A cysteine, the only one in the target sequence, sits in a helix near the hydrophobic residues of this binding site. The target is an HTH cro/C1-type domain-containing protein from Bacteroidota, possibly just one domain of it, and the binder is a nanobody, numbered sequentially along its chain. Structures and binding outcomes here are all predicted from models, not measured.

Target sequence: MTKISKEDNVFLKALGKRIRDIRKEKGFTQVELGDMIDMEKPNMNRLEKGGTNPTILTLKKICIALGITLDYLLLDLQQND

Starting nanobody: QVQLQESGGGLVQPGGSLRLSCAASGDISRFELMGWYRQSPGKQRELVATIISNGKKHHVYSVKGRFTISRENAKNAWYLQMNSLKPEDTGVYYCHAILSFTESSWGQGTQVTVSS

Folding the sequences together gives this model.
Amino acid sequence: MTKISKEDNVFLKALGKRIRDIRKEKGFTQVELGDMIDMEKPNMNRLEKGGTNPTILTLKKICIALGITLDYLLLDLQQND
Amino acid sequence: QVQLQESGGGLVQPGGSLRLSCAASGDISRFELMGWYRQSPGKQRELVATIISNGKKHHVYSVKGRFTISRENAKNAWYLQMNSLKPEDTGVYYCHAILSFTESSWGQGTQVTVSS
């Protein structure tokens, strides 16, 4: 049984895309960002595609490695229906 | 808060070297990330290199093998050693820090010009 709702899956995909976009803008490969935060490339790729629900501590590591604050990461994740 | 001040910029010939310094008004052993950005005329500010609190470093592809970030916690400073400089490295270089998950700081910038 899945524990993740459709709405939560949409959010996780948006979060993953946001991380991928910032990573690319900052000039990191998935391997390079993964190395900074001790995450293997397949796990980084799965996260960027919305396939995992990262812990807040994982998000902290990502923000620090990318040189951003939490509010910058989360700003564009709001959806307007 | 924390104030950052760059030094060491200047005019240099292609192939030359410069060492940039960033002095912090706070205890950098408590910072999460220290870094360098640069901005060329007409372009957006771009990341050059970072070092995080555990000592891991990242250098963008265009500077790998030529630039090296380092830090000296005892002096509350970090550095960018720039070797084999090219005209495309010309720009204003800014130091940057992530102080915590929610707080960051920037320096005012120092000019680096690489020209024959």

Each mutant is built on, and compared with, the working design, meaning the best one so far.

## Mutant 1

Does the p.Glu32Gly mutant hold on to the target more tightly? Seemingly not; its predicted grip loosens. The binder's Glu32, in CDR1, rests against target Ile64, which glycine only grazes. Losing the side chain probably leaves this hydrophobic residue less covered.

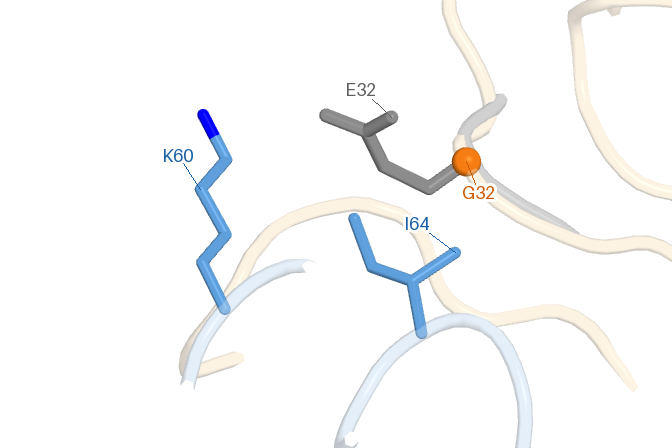
Close-up of p.Glu32Gly near Lys60 and Ile64, with the old side chain gray, the new one orange and target residues blue. The close-ups each come from a single predicted structure, whose polar contacts are dashed; only those that persist from model to model count as bonds in the text.

## Mutant 2

True or false: with p.Leu33Ile + p.Ser104Thr, the binder no longer binds as well as the working design? True, predicted binding is far weaker. In CDR1, Leu33 lies against target Ile64, Ala65 and Gly67, but isoleucine keeps only Ile64. In CDR3, Thr104 loses serine's faint touch on target Thr69. Contacts with target Phe28 and Ile56 also go, though binder Ile52 reaches Ile64. Isoleucine's early branch may fit poorly, but either replacement could be responsible.

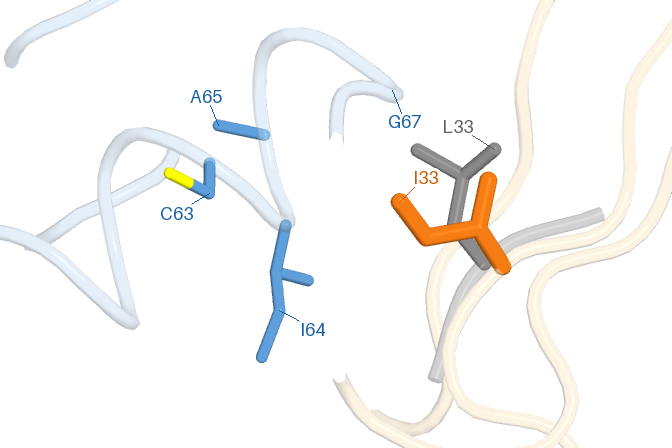
p.Leu33Ile beside target Cys63, Ile64, Ala65 and Gly67.

## Mutant 3

Gain, loss or no change from p.Phe101Arg? A large predicted loss. Phe101 in CDR3 nestles among target Ile56, Leu59, Lys60, Cys63 and Leu70, and its backbone hydrogen-bonds to that of Leu70. With arginine, the model finds no reliable placement. A positive charge presumably suits neither this greasy patch nor its lysine.

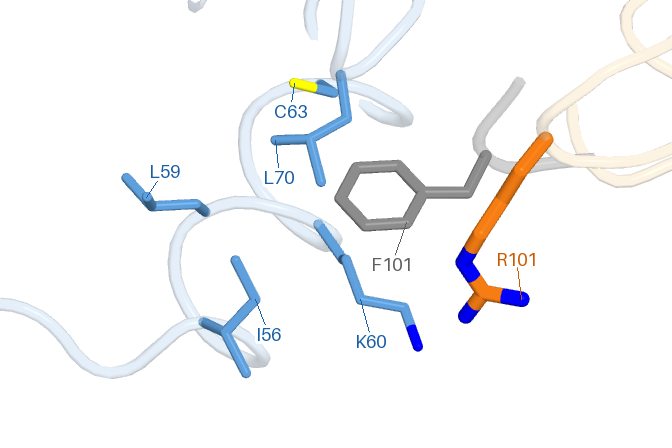
p.Phe101Arg with target Ile56, Leu59, Lys60, Cys63 and Leu70.

## Mutant 4

Does the p.His96Val mutant bind less or more avidly than the working design? Much less avidly, by prediction. His96 in CDR3 lies against target Gly67, whereas valine makes no lasting contact. Glycine leaves the target backbone exposed, and valine may be too short to reach it.

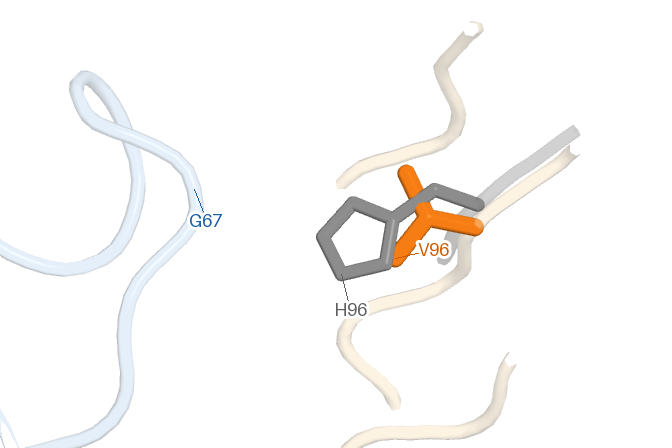
p.His96Val near target Gly67.

## Mutant 5

Is p.Ile52Val a gain-of-affinity replacement? No, predicted affinity is about the same. Ile52 in CDR2 leans on target Met36, while the smaller valine just brushes Met36 and Ile64. Binder Leu33 and His96 also lose contact with target Gly67, so the contacts do not explain the even result. Ile52 stays.

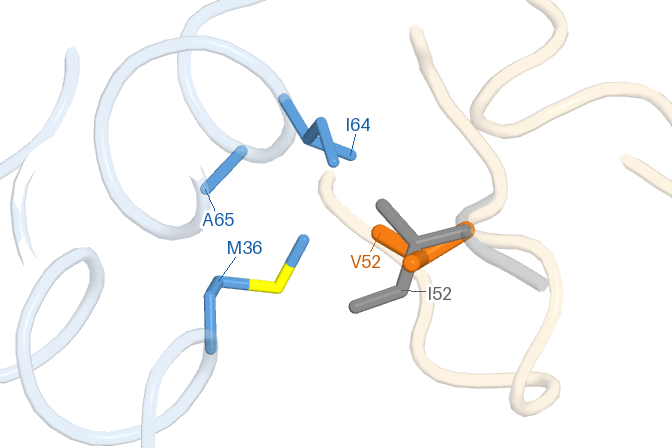
p.Ile52Val near target Met36, Ile64 and Ala65.

## Mutant 6

Does the p.Glu32Leu + p.Leu33Lys mutant grip the target more tightly? Seemingly not; its modelled hold is far looser. The original CDR1 pair covers target Ile64, with Leu33 extending to Ala65 and Gly67, but the mutant has no dependable bound arrangement. Burying lysine against this nonpolar surface could be costly, though its effect cannot be separated from that of Leu32.

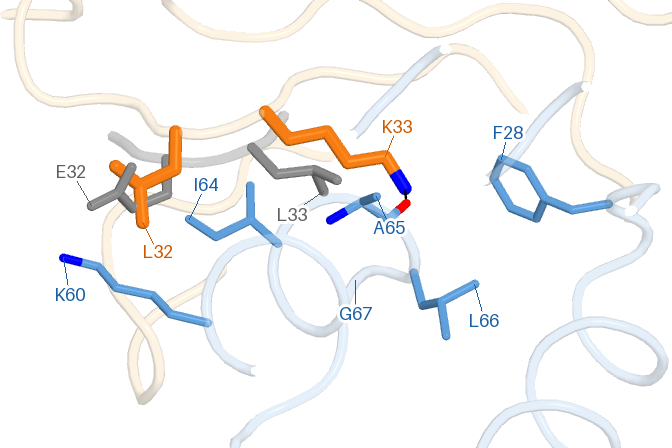
p.Glu32Leu + p.Leu33Lys with target Phe28, Lys60, Ile64, Ala65, Leu66 and Gly67.

## Mutant 7

True or false: p.Ile52Leu + p.Ser104Pro leaves the binder less able to bind? True, it is expected to bind less well. Leu52 still meets target Met36, and Pro104 skims target Thr69 as serine does. Elsewhere, binder Leu47 loses target Lys26, and Phe101 loses target Ile56 and Leu59. Proline's rigid backbone might shift CDR3, but neither replacement is tested alone.

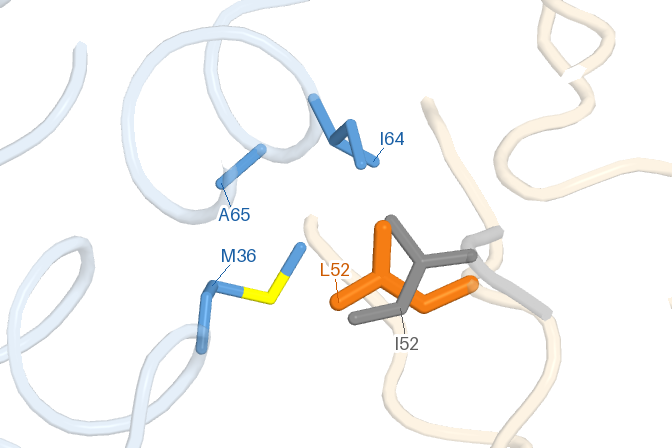
p.Ile52Leu near target Met36, Ile64 and Ala65.

## Mutant 8

Gain, loss or no change from p.Glu32Tyr + p.Ile98Val? A large loss in computed binding. Tyr32 adds target Lys60 to its Ile64 contact, but in CDR3, Val98 keeps target Gly67 and loses Ile68. Binder Leu33 gives up target Ile64 as Ile52 picks it up. The ring may crowd its neighbour, or valine may fall short of the target loop.

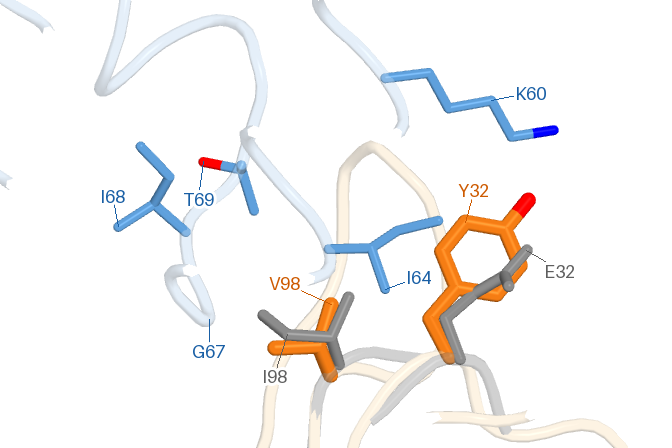
p.Glu32Tyr + p.Ile98Val with target Lys60, Ile64, Gly67, Ile68 and Thr69.

## Mutant 9

Would you expect the p.Lys56Pro mutant to bind less or more avidly? Less avidly, the model says. Lys56 in CDR2 forms a salt bridge with target Asp38, hydrogen-bonds to the backbone of Asp35 and lies along Met36. Proline keeps only Met36, and binder His96 loses target Gly67. The missing amino group is a likely cause.

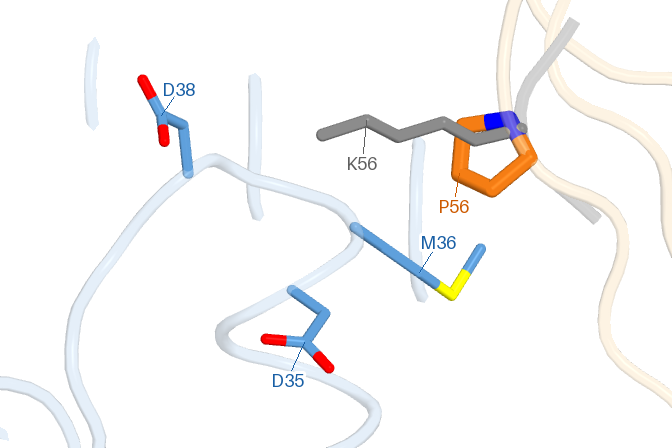
p.Lys56Pro with target Asp35, Met36 and Asp38.

## Mutant 10

Is p.Lys56Leu a gain-of-affinity replacement? No, it reduces predicted affinity. Leucine loses both polar bonds and scarcely reaches target Met36. Since it lacks proline's backbone constraint, the two results together suggest that this acidic edge of the target favors lysine's reach and charge.

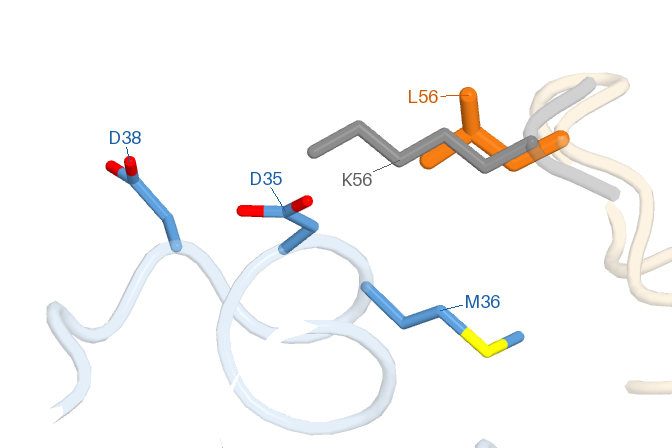
p.Lys56Leu with target Asp35, Met36 and Asp38.

## Mutant 11

Does the p.Thr102Arg + p.Glu103Gln mutant hold the target more firmly? Seemingly not; its computed grip slackens. Both CDR3 positions only graze target Thr69, before and after. Meanwhile, binder Leu33 loses target Ala65, His96 loses Gly67 and Phe101 loses Ile56. The more positive loop may sit differently, making the cost indirect.

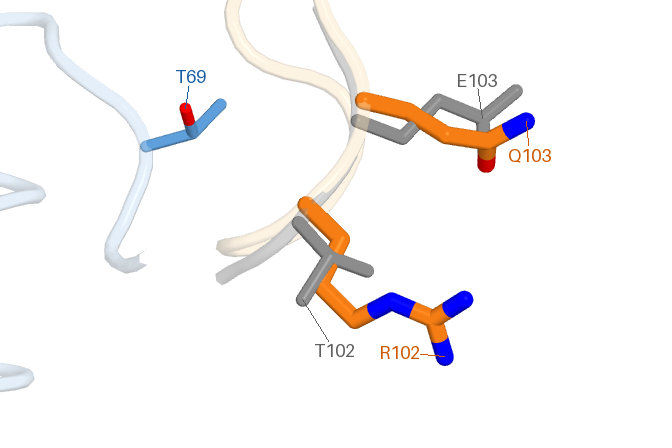
p.Thr102Arg + p.Glu103Gln near target Thr69.

## Mutant 12

True or false: with p.His58Met + p.Phe101Ser, binding falls below that of the working design? True, it is predicted to be weaker. In CDR2, Met58 retains histidine's contacts with target Phe28 and Met36 but loses the target's Glu32. Ser101 keeps only target Lys60 and the backbone bond to Leu70. Vacating the hydrophobic patch plausibly hurts, although Met58 may contribute.

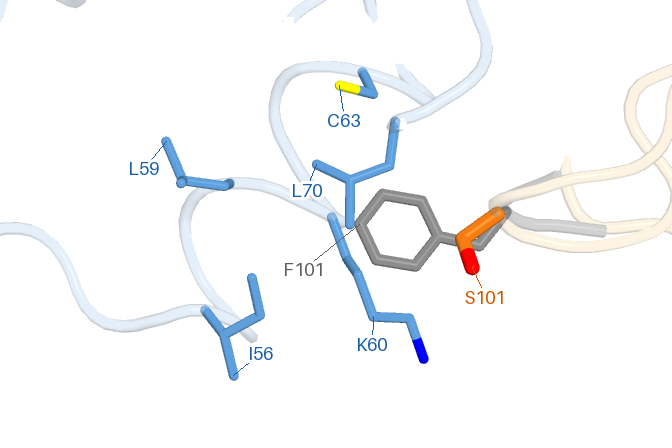
p.Phe101Ser with target Ile56, Leu59, Lys60, Cys63 and Leu70.

## Mutant 13

Gain, loss or no change from p.Ile98Met? A predicted gain. Methionine keeps isoleucine's contacts with target Gly67 and Ile68 and extends to Thr69, probably because its long, flexible chain can follow the loop. Binder Glu32 gains a salt bridge to target Lys60, and Ile52 and Phe101 reach target Ile64. In exchange, Leu33 loses target Ala65, and Phe101 loses Ile56 and Leu59. Met98 joins the working design.

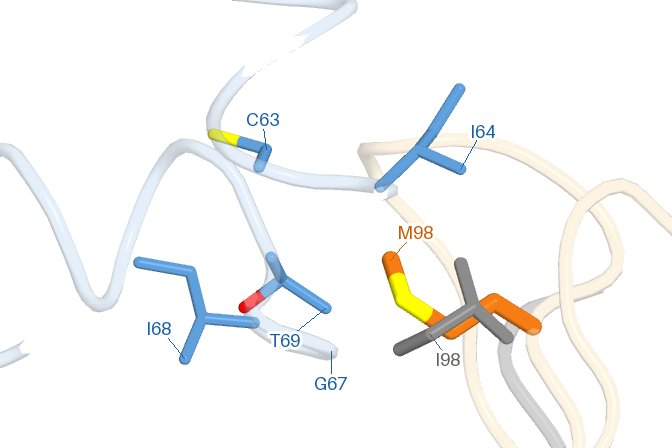
p.Ile98Met with target Cys63, Ile64, Gly67, Ile68 and Thr69.

## Mutant 14

Can you tell whether the p.Phe101Pro + p.Ser104Pro mutant binds less or more avidly? Less avidly, in the model. Pro101 preserves the backbone bond to target Leu70 and touches Lys60 and Ile64, but loses phenylalanine's packing against Cys63 and Leu70. Pro104 settles closer against target Thr69. The missing ring, a stiffer loop or both could explain the decline.

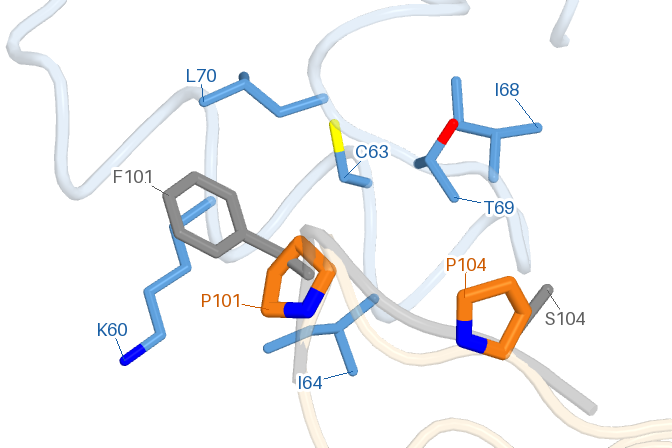
p.Phe101Pro + p.Ser104Pro with target Lys60, Cys63, Ile64, Ile68, Thr69 and Leu70.

## Mutant 15

Is p.Ile52Leu + p.Phe101Trp a gain-of-affinity pair? Yes, predicted affinity improves. Trp101 keeps all of phenylalanine's contacts and recovers target Ile56 and Leu59, while Leu52 meets target Met36 and Ile64 just as isoleucine does. Met98 gains target Ile64, although binder Glu32 loses its salt bridge and Leu33 loses target Gly67. The larger ring plausibly fills the patch better, but its share of the gain is not isolated. Both replacements enter the working design.

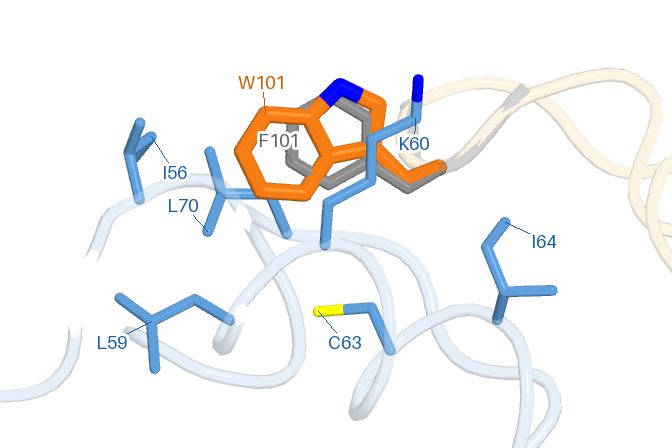
p.Phe101Trp with target Ile56, Leu59, Lys60, Cys63, Ile64 and Leu70.

## Mutant 16

Does the p.Trp101Arg mutant cling to the target more tightly? Seemingly not; its predicted grip loosens greatly. Arginine keeps the backbone bond and touches target Lys60 and Ile64, but gives up packing against Ile56, Leu59, Cys63 and Leu70. Its charge also lands near that of Lys60, so repulsion probably compounds the loss of hydrophobic contact.

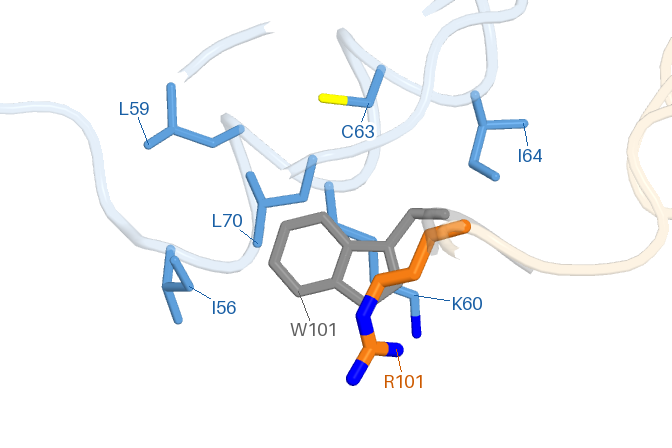
p.Trp101Arg with target Ile56, Leu59, Lys60, Cys63, Ile64 and Leu70.

## Mutant 17

True or false: with p.Glu32Gly + p.Ser104Asp, the binder no longer matches the working design? False; it is predicted to bind about as well. Gly32 again only grazes target Ile64, while Asp104 makes fuller contact with target Thr69 than serine does. Aspartate may offset the loss seen earlier with glycine, or the improved interface may depend less on binder Glu32. Neither replacement is kept.

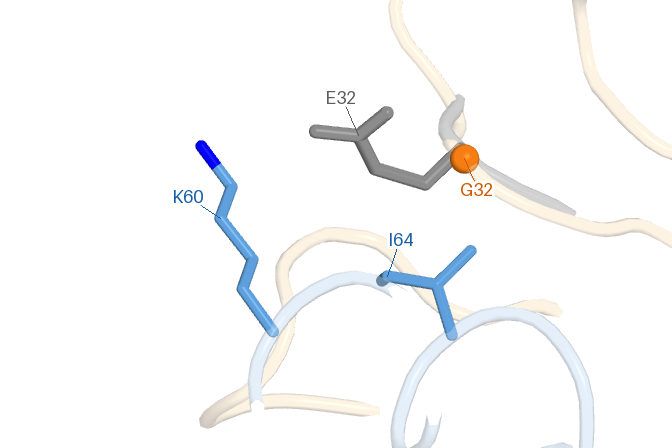
p.Glu32Gly near target Lys60 and Ile64.

## What the target wants

The best design is mutant 15, carrying p.Ile52Leu + p.Ile98Met + p.Phe101Trp. It is predicted to bind far better than the start, with a confidently modelled interface.

Final nanobody: QVQLQESGGGLVQPGGSLRLSCAASGDISRFELMGWYRQSPGKQRELVATILSNGKKHHVYSVKGRFTISRENAKNAWYLQMNSLKPEDTGVYYCHAMLSWTESSWGQGTQVTVSS

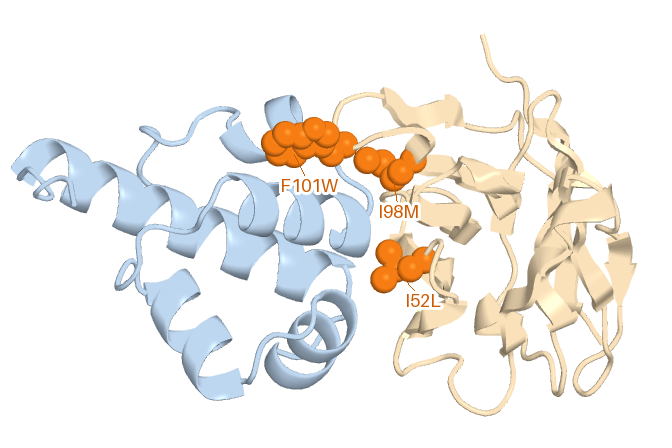
The final complex, with the target pale blue, the binder pale orange and the side chains that differ from the start as orange spheres.

The predictions favor a large aromatic side chain at binder position 101, filling the hydrophobic patch around target Cys63 while its backbone pairs with Leu70. They also favor methionine at 98 along the target loop from Gly67 to Thr69, histidine at 96 against Gly67, and lysine at 56 facing Asp35 and Asp38. Binder Glu32 and Leu33 cover target Ile64, while position 52, beside Met36, appears to accept several aliphatic side chains.

Binder Tyr37 and Leu47 at target Lys26, His58 at Phe28 and Met36, and Lys64 at the target's Glu32 complete the modelled interface, though none is tested alone.

The predictions argue against arginine at 101, valine at 96 and nonpolar replacements at 56. Small residues at 101, replacements at 33, proline at 104 and a more positive 102–103 pair also fare poorly, but that evidence comes only from paired replacements.